# Minibinder substitutions against bacterial transcription elongation factor GreA

Target, GreA: METTEEIVLTQDGYEGMKKKLEAYRKVLHEDLPKKLKLAKEHGAELRENKEYLDIQRDQEFYEQEVRRLEELLEKAKIIDEKHISTKAVGIGSRVTLKDLKSNKTEEYELVSPAESDPEENKISNGSPVGRALMGQKKGAEIKVETPAGALRYKIVDIEKA

Starting minibinder: GRLSLEELERIYGALFEAIMPPAEESPLGPSPIMQAERERRRERFVRKMVRRHRREERRRAAQ

Folding the sequences together gives this model.
């Protein structure tokens, strides 16, 4: 899929994507060829072999991701932190969400998919919750369906991250 | 009452999936390397959230 939209990243996001690209290139050009060689040495020449199919899946994925990251980094615009808005949720926002069932609050940072890190409360604008948040204003309520039930949040505050 | 470990893991597992990007699609199926990495991240997240949940329960019980 071709991205014709302007891609906006923080400086940290840009550097993180560069590191991710380097890591993916290593998997694609070093790790996977080594795995393929080992698979052939074990007599796994059959195209229906699970080991062979798994390597093919990894190859296809990493080829696509390397191409995607290369294009994204080439076209990306780095946002100045001074221009991160607090009017509406966007990349670089730190949002405080109130869970309407439990009344507990939690802070999340909205980031690009490459920067996603749930362990650090960095949620992607491509995730179900992130998509529901993008563009919303303070006071808005969002609902996100999950297999374990609906998540209902109210945006209590929007700050610069 | 108190939720079982199994139920907490289900709840926080669903939360993980709701704040992560969707799994990638491929004609041949998901990438084994990325699938394993995603599963490791999910396990760490859920473990962290379960520990935090239990700690909060203890604080409320002490009030």
């Amino acid at each position: 899929m071709e991205t014709t939209e302007e891609i906006v990243l923080t400086q940290d996001g840009y550097e993180g994507m560069k590191k991710k690209l380097e890591a993916y290139r290593k998997v694609l050009h070093e790790d996977l060829p080594k795995k393929l060689k080992l698979a052939k040495e074990h007599g796994a020449e059959l195209r229906e072999n699970k080991e062979y199919l798994d390597i093919q899946r990894d190859q296809e994925f990493y080829e696509q991701e390397v191409r995607r990251l290369e294009e994204l980094l080439e076209k990306a615009k780095i946002i100045d932190e001074k221009h991160i808005s607090t009017k509406a949720v966007g990349i670089g926002s730190r949002v405080t969400l109130k869970d309407l069932k439990s009344n507990k609050t939690e802070e999340y940072e909205l980031v690009s998919p490459a920067e996603s890190d749930p362990e650090e409360n960095k949620i992607s604008n491509g995730s179900p919750v992130g998509r529901a948040l993008m563009g919303q204003k303070k006071g808005a309520e969002i609902k996100v369906e999950t297999p374990a039930g609906a998540l209902r949040y109210k945006i209590v505050d929007i700050e610069k991250a | 009452g108190r939720l079982s470990l199994e139920e907490l893991e289900r709840i926080y597992g669903a939360l993980f999936e709701a704040i992560m990007p969707p799994a990638e699609e491929s004609p041949l199926g998901p990438s084994p390397i990325m699938q394993a990495e995603r599963e490791r991240r999910r396990e760490r997240f859920v473990r962290k959230m379960v520990r935090r949940h239990r700690r909060e329960e203890r604080r409320r019980a002490a009030q």

All structures and binding effects described here were computed, not measured.

## The binder's first helix and loop

For the mutant with isoleucine in place of Pro21, binding was expected to be far weaker than for the starting design, which was the first reference. The proline, in the binder's loop, had rested against the target's Pro113 and Ser124. The mutant could not be placed reliably, perhaps because this version of the loop depended on proline's rigidity.

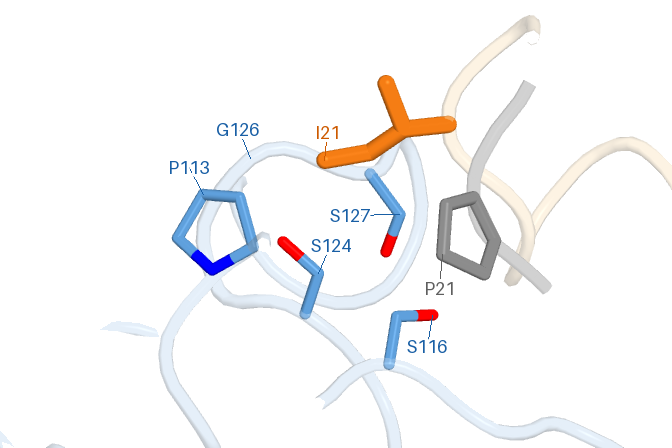
Isoleucine (orange) in place of the binder's Pro21 (gray), with target residues including Pro113, Ser124 and Gly126 in blue. In every panel, a dashed line is a polar contact in that particular model; only those that persist from model to model count as bonds in the text.

Three substitutions in the binder, leucine in place of Ile19, glutamine in place of Met34 and leucine in place of Arg41, left predicted binding about as it was. Leu19, in the first helix, added the target's Tyr108 to its contacts with Pro118, Ile123 and Val129. In the second helix, Gln34 gave up packing against the target's Tyr24, Phe61 and Tyr62, and Leu41 lost a hydrogen bond to the Ser116 backbone and a salt bridge to Asp117. The pose shifted, and gains may have offset losses. The reference was kept.

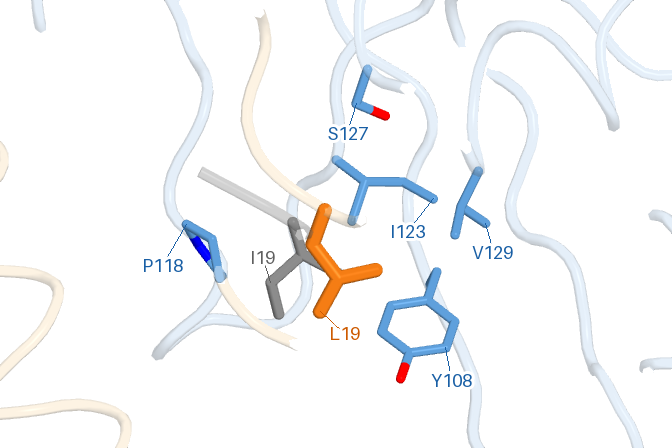
Leucine in place of Ile19, with the target's Tyr108, Pro118, Ile123 and Val129.

Isoleucine in place of Pro22, alanine in place of Glu25 and lysine in place of Arg44 together appeared to impair modelled binding. The two loop residues had only grazed the target's Gly126 and Gln64, whereas Arg44, in the second helix, had formed a salt bridge with its Glu119. With no trustworthy structure of the complex, the loss could not be assigned to any one substitution.

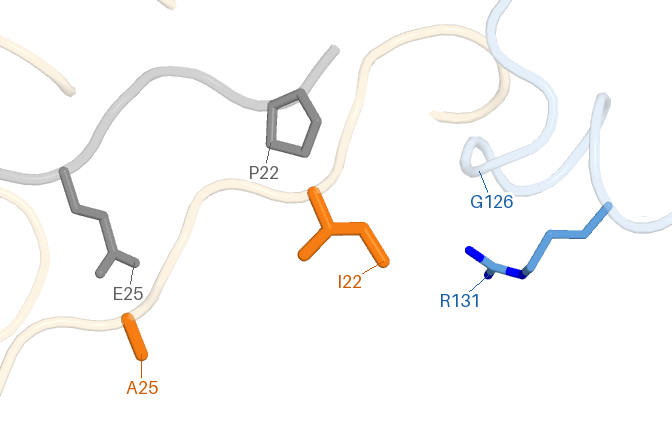
Isoleucine in place of Pro22 and alanine in place of Glu25, with the target's Gly126 and Arg131.

Following the introduction of tyrosine in place of Leu15, predicted binding was reduced. This first-helix leucine had lightly touched the target's strand residues Leu151 and Tyr153. The mutant's placement was uncertain, but a larger, more polar ring may have fitted poorly at that edge.

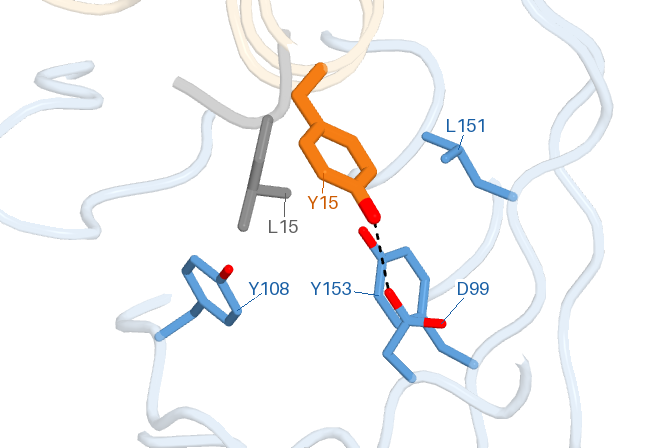
Tyrosine in place of Leu15, with the target's Tyr108, Leu151 and Tyr153.

## Contacts along the binder's second helix and its neighbours

For predicted binding, threonine in place of Phe16, leucine in place of Ile33 and asparagine in place of Arg60 were jointly harmful. Phe16, in the first helix, had covered the target's Pro118. Ile33 had lain against Asp58 and Tyr62 on a target helix, and Arg60 had sat near the like-charged Lys104. No dependable pose emerged, so any relief of that repulsion may have been outweighed by poorer packing.

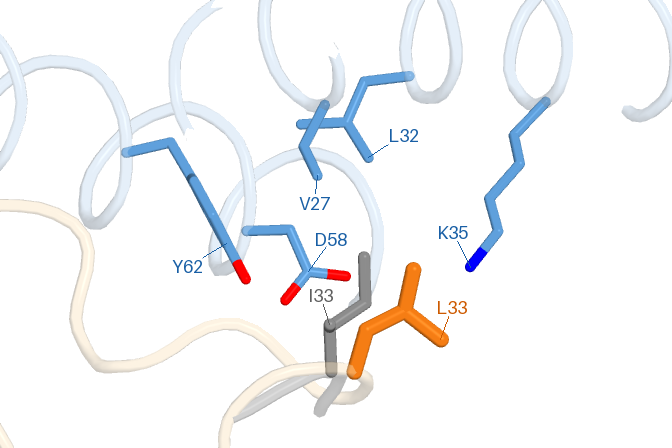
Leucine in place of Ile33, with the mutant laid onto the reference's pose near the target's Asp58 and Tyr62.

For the mutant with leucine in place of Ala18, tyrosine in place of Leu28 and arginine in place of Lys48, expected binding was far weaker than the reference's. Ala18, in the first helix, had made a backbone-to-backbone hydrogen bond with the target's Val129. Leu28, in the loop, had touched its Gln56 and Arg57, and Lys48, in the second helix, had hydrogen-bonded to the Glu119 backbone. Each replacement was bulkier, so crowding was plausible, but the binder's position was too uncertain to tell.

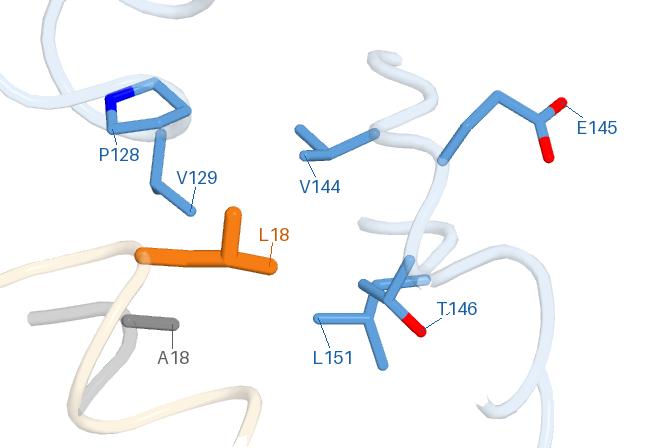
Leucine in place of Ala18, with the target's Pro128, Val129, Thr146 and Leu151.

A single substitution in the second helix, methionine in place of Arg41, left computed binding essentially unchanged and was not kept. The polar links to the target's Ser116 and Asp117 gave way to packing against Pro118. The arginine thus seemed dispensable, perhaps because exposed polar contacts compete with water.

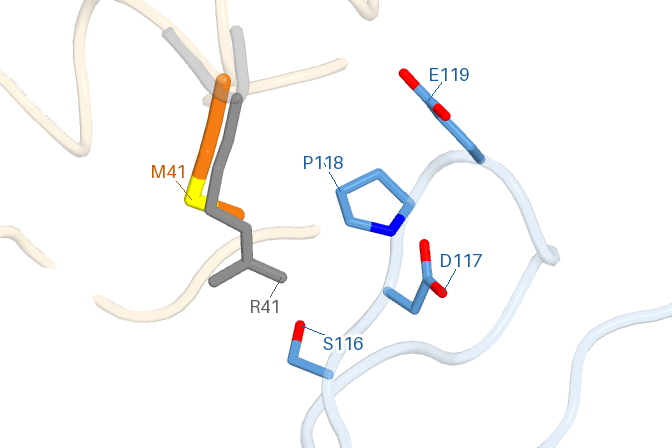
Methionine in place of Arg41, with the target's loop from Ser116 to Glu119.

Glutamine in place of Glu24, aspartate in place of Arg52 and lysine in place of Arg60 appeared to weaken predicted binding. Glu24, in the loop, had leaned on the target's Phe61, and Arg52 had formed a salt bridge with its Glu106. Aspartate would turn that attraction into repulsion, while Lys60 would retain a positive charge near the target's Lys104. These remained inferences, as the mutant gave no credible pose.

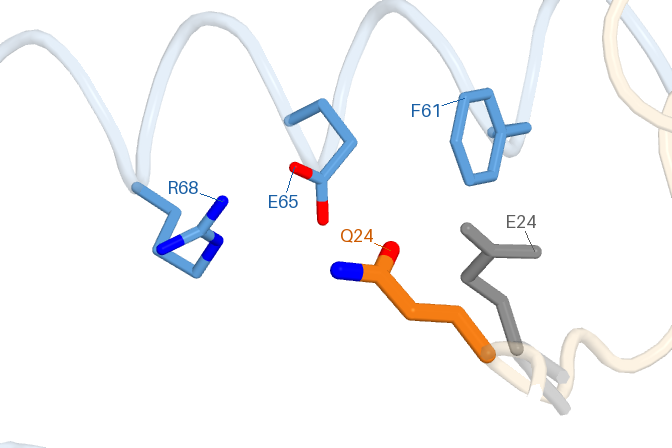
Glutamine in place of Glu24, with the mutant laid onto the reference's pose near the target's Phe61, Glu65 and Arg68.

## The target's Phe61 helix and Pro118 patch

With lysine in place of Ile33, modelled binding was reduced. The isoleucine, early in the second helix, had packed against the target's Asp58 and Tyr62 and hydrogen-bonded to Asp58 through its backbone. Although lysine could in principle pair with that aspartate, no reliable complex was obtained, suggesting that nonpolar packing mattered more here than a complementary charge.

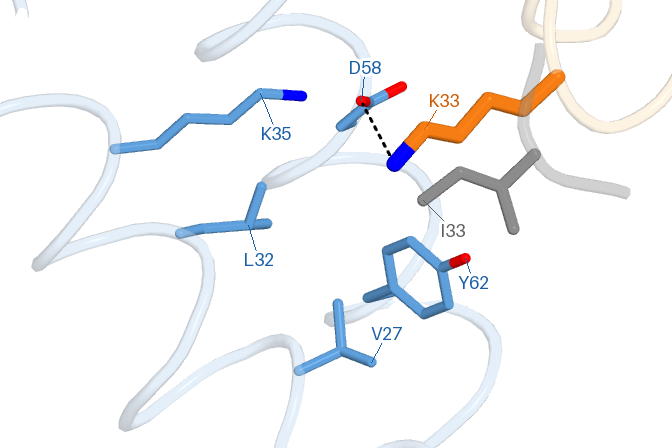
Lysine in place of Ile33, with the target's Leu32, Lys35, Asp58 and Tyr62.

For predicted binding, histidine in place of Ser31 was beneficial, and this mutant became the reference. The loop serine had hydrogen-bonded to the target's Asp58 and touched Phe61, and histidine kept only the Phe61 contact. The binder's Pro27, Leu28 and Pro32 also lost contacts with the target's Glu60, Gln56 and Asp54, respectively. An imidazole ring may suit an aromatic neighbour better than a hydroxyl does, but the contacts alone did not explain the gain.

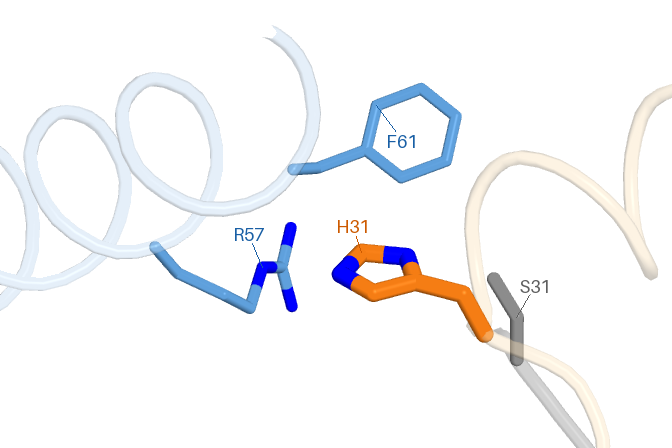
Histidine in place of Ser31, with the earlier binder laid onto the mutant's pose beside the target's Arg57 and Phe61.

For the mutant with leucine in place of Ile19, this time without other substitutions, binding was expected to be stronger than the reference's. Leucine kept the target's Pro118, Ile123 and Val129 and again reached Tyr108, while the binder's Ile33 picked up contact with the target's Tyr62. Branching farther from the backbone probably let leucine fill this hydrophobic patch more fully. The new reference carried both Leu19 and His31.

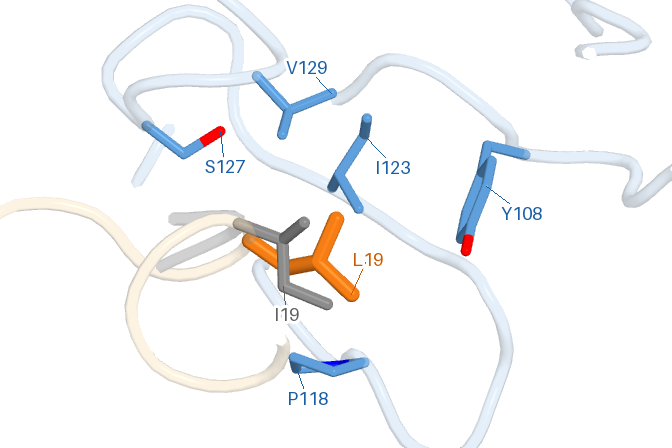
Leucine in place of Ile19, with the target's Tyr108, Pro118, Ile123, Ser127 and Val129.

Three binder substitutions, serine in place of Glu17, serine in place of Pro21 and glutamate in place of Arg44, sharply weakened predicted binding. Position 17 skimmed the target's Pro128 both before and after. Ser21 traded packing against the target's Pro113 and Ser124 for a hydrogen bond to Ser124, and Glu44 put a negative charge beside Glu119, its former salt-bridge partner. Both the repulsion and the lost packing could have contributed.

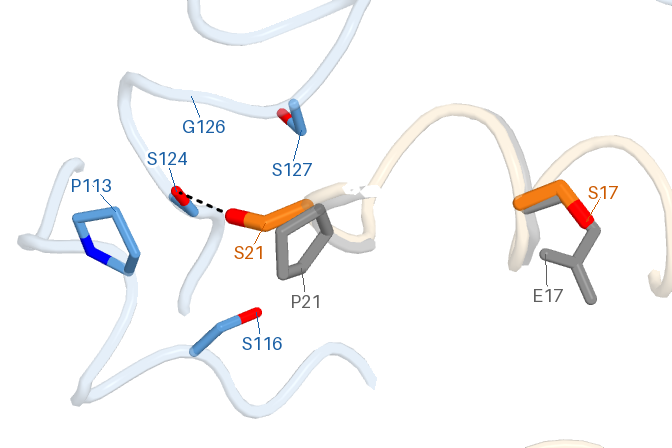
Serine in place of Pro21 and of Glu17, with the target's Pro113, Ser124 and Gly126.

Valine in place of Ala14, valine in place of Leu19 and asparagine in place of Arg44 appeared to impair modelled binding severely. Val14, in the first helix, added the target's Thr146 to an existing contact with Ala148, but the shorter Val19 no longer reached Tyr108. Asn44 kept a hydrogen bond to the target's Glu119 without the charge pairing. The result fitted a need for reach at 19 and positive charge at 44, though it isolated neither.

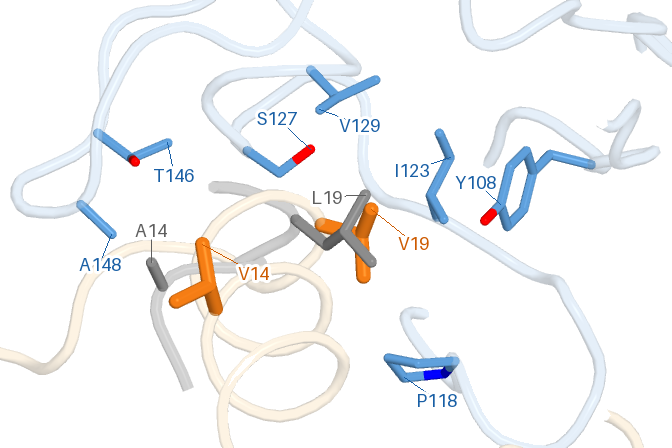
Valine in place of Leu19 and of Ala14, with the target's Tyr108, Pro118, Ile123, Thr146 and Ala148.

Following the introduction of asparagine in place of Ile33, computed binding fell. Isoleucine had nestled against the target's Asp58, Phe61 and Tyr62, whereas asparagine made no lasting contact. The binder's Arg41 also lost its salt bridge to the target's Asp117. As with lysine, a polar side chain seemed a poor match for this partly aromatic surface.

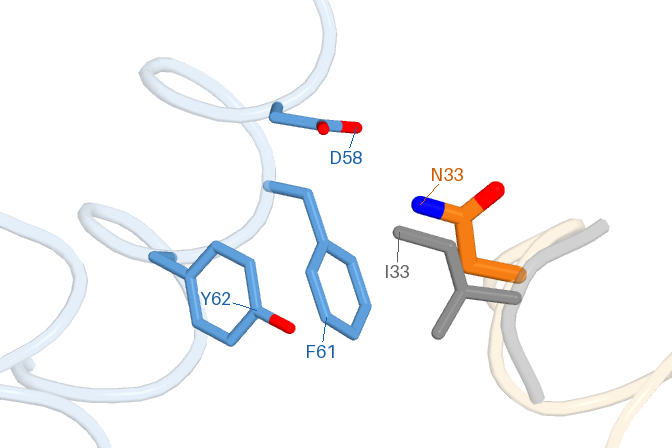
Asparagine in place of Ile33, with the target's Asp58, Phe61 and Tyr62.

## The ends of the binder's loop and the adjoining helices

For expected binding, alanine in place of Glu17, serine in place of Ala18 and phenylalanine in place of Met20 were together harmful. Ala17 lost a faint contact with the target's Pro128, and Ser18 hydrogen-bonded to Thr146 instead of the Val129 backbone. Phe20 spread from the target's Pro118 onto Asp117 and Ile123. The pose moved, separating the binder's Leu19 from the target's Pro118, and its Pro21 from Pro113 and Ser124. The new contacts apparently did not make up for those displaced.

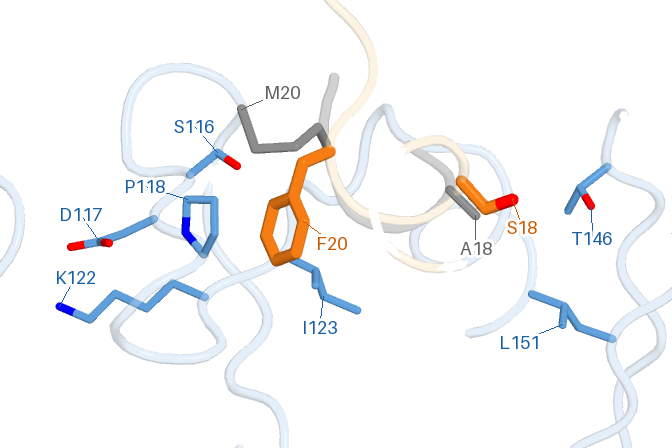
Serine in place of Ala18 and phenylalanine in place of Met20, with the target's Asp117, Pro118, Ile123 and Thr146.

For the mutant with leucine in place of Met34, predicted binding was on par with that of the reference, which was retained. Both side chains lay against the target's Phe61 from the second helix, consistent with their similar size and nonpolar character.

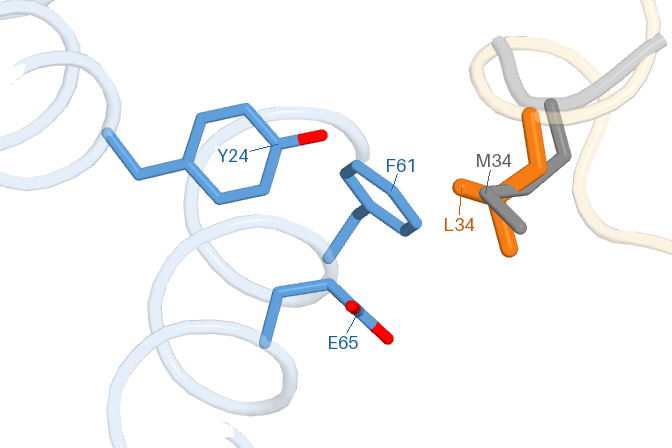
Leucine in place of Met34, with the target's Tyr24, Phe61 and Glu65.

A set of binder substitutions, phenylalanine in place of Arg10, isoleucine in place of Pro21 and asparagine in place of Pro30, strengthened predicted binding and was carried forward. Phe10, in the first helix, extended a contact with the target's Ala148 to Pro147, a nonpolar surface suited to an aromatic ring. Ile21 kept the target's Pro113 and exchanged Ser124 for Gly126, while position 30 had no persistent partner before or after. The binder's Glu25 gained a salt bridge to the target's Arg131, and its Leu28 reached Glu65. No single substitution could be credited. Isoleucine at 21 had fared badly alone in the starting design, so its effect probably depended on the surrounding sequence.

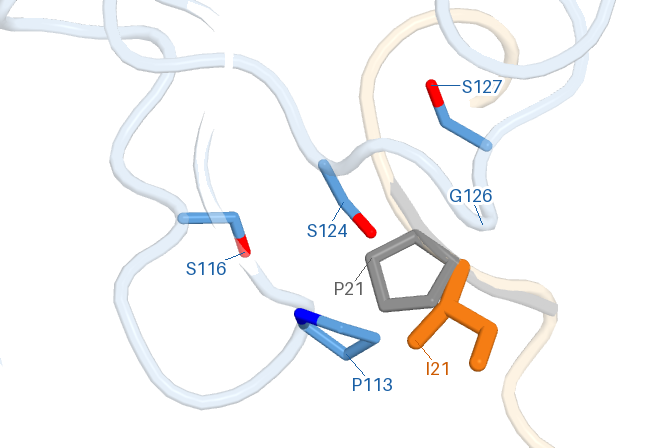
Isoleucine in place of Pro21, with the target's Pro113, Ser124, Gly126 and Ser127.

Arginine in place of Ala36 appeared to have no real effect on modelled binding and was not adopted. This second-helix alanine had made no regular contact with the target. Arginine brought a like charge near the target's Arg57, possibly too exposed to matter.

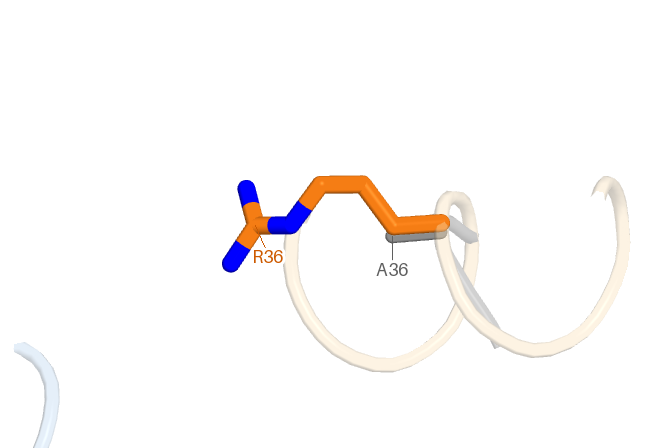
Arginine in place of Ala36, with no target residue close enough to be drawn.

## The overall interface

The best design carried Phe10, Leu19, Ile21, Asn30 and His31. It was predicted to bind far better than the starting design, and its interface was modelled with confidence.

Final minibinder: GRLSLEELEFIYGALFEALMIPAEESPLGNHPIMQAERERRRERFVRKMVRRHRREERRRAAQ

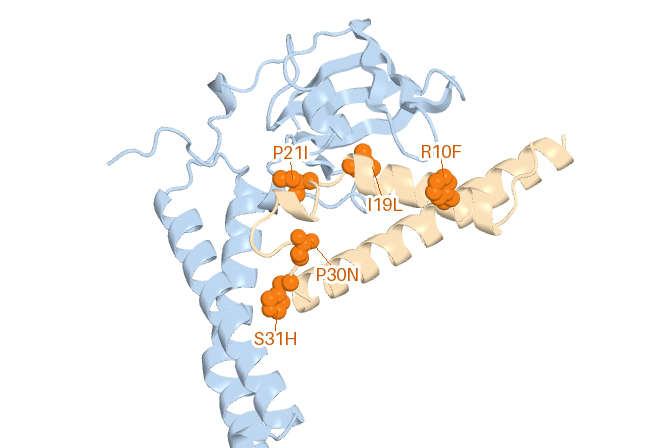
The final complex, with the target in pale blue, the binder in pale orange and side chains that differ from the start as orange spheres.

The predictions favored hydrophobic coverage of the target's Tyr108, Pro118, Ile123 and Val129. Leucine at binder position 19 served best, with Phe16, Met20 and Phe45 around Pro118 and a small Ala18 holding the backbone hydrogen bond to Val129. On the target's Phe61 helix, they favored histidine at 31, isoleucine at 33 and either methionine or leucine at 34. Phe10 and Ile21 were supported only as part of a combination with Asn30.

Around these patches, the favored design paired the binder's Glu25, Arg44, Arg52 and Glu56 with the target's Arg131, Glu119, Glu106 and Lys104, respectively, although none of these pairs was tested alone. Positions 36 and 41 tolerated the changes tried. The predictions argued against lysine or asparagine at 33, tyrosine at 15 and isoleucine at 21 in the otherwise unchanged starting design. Less certainly, since these came only in combinations, they also argued against enlarging Ala18, shortening Leu19, and placing acidic residues at 44 or 52, opposite the target's glutamates.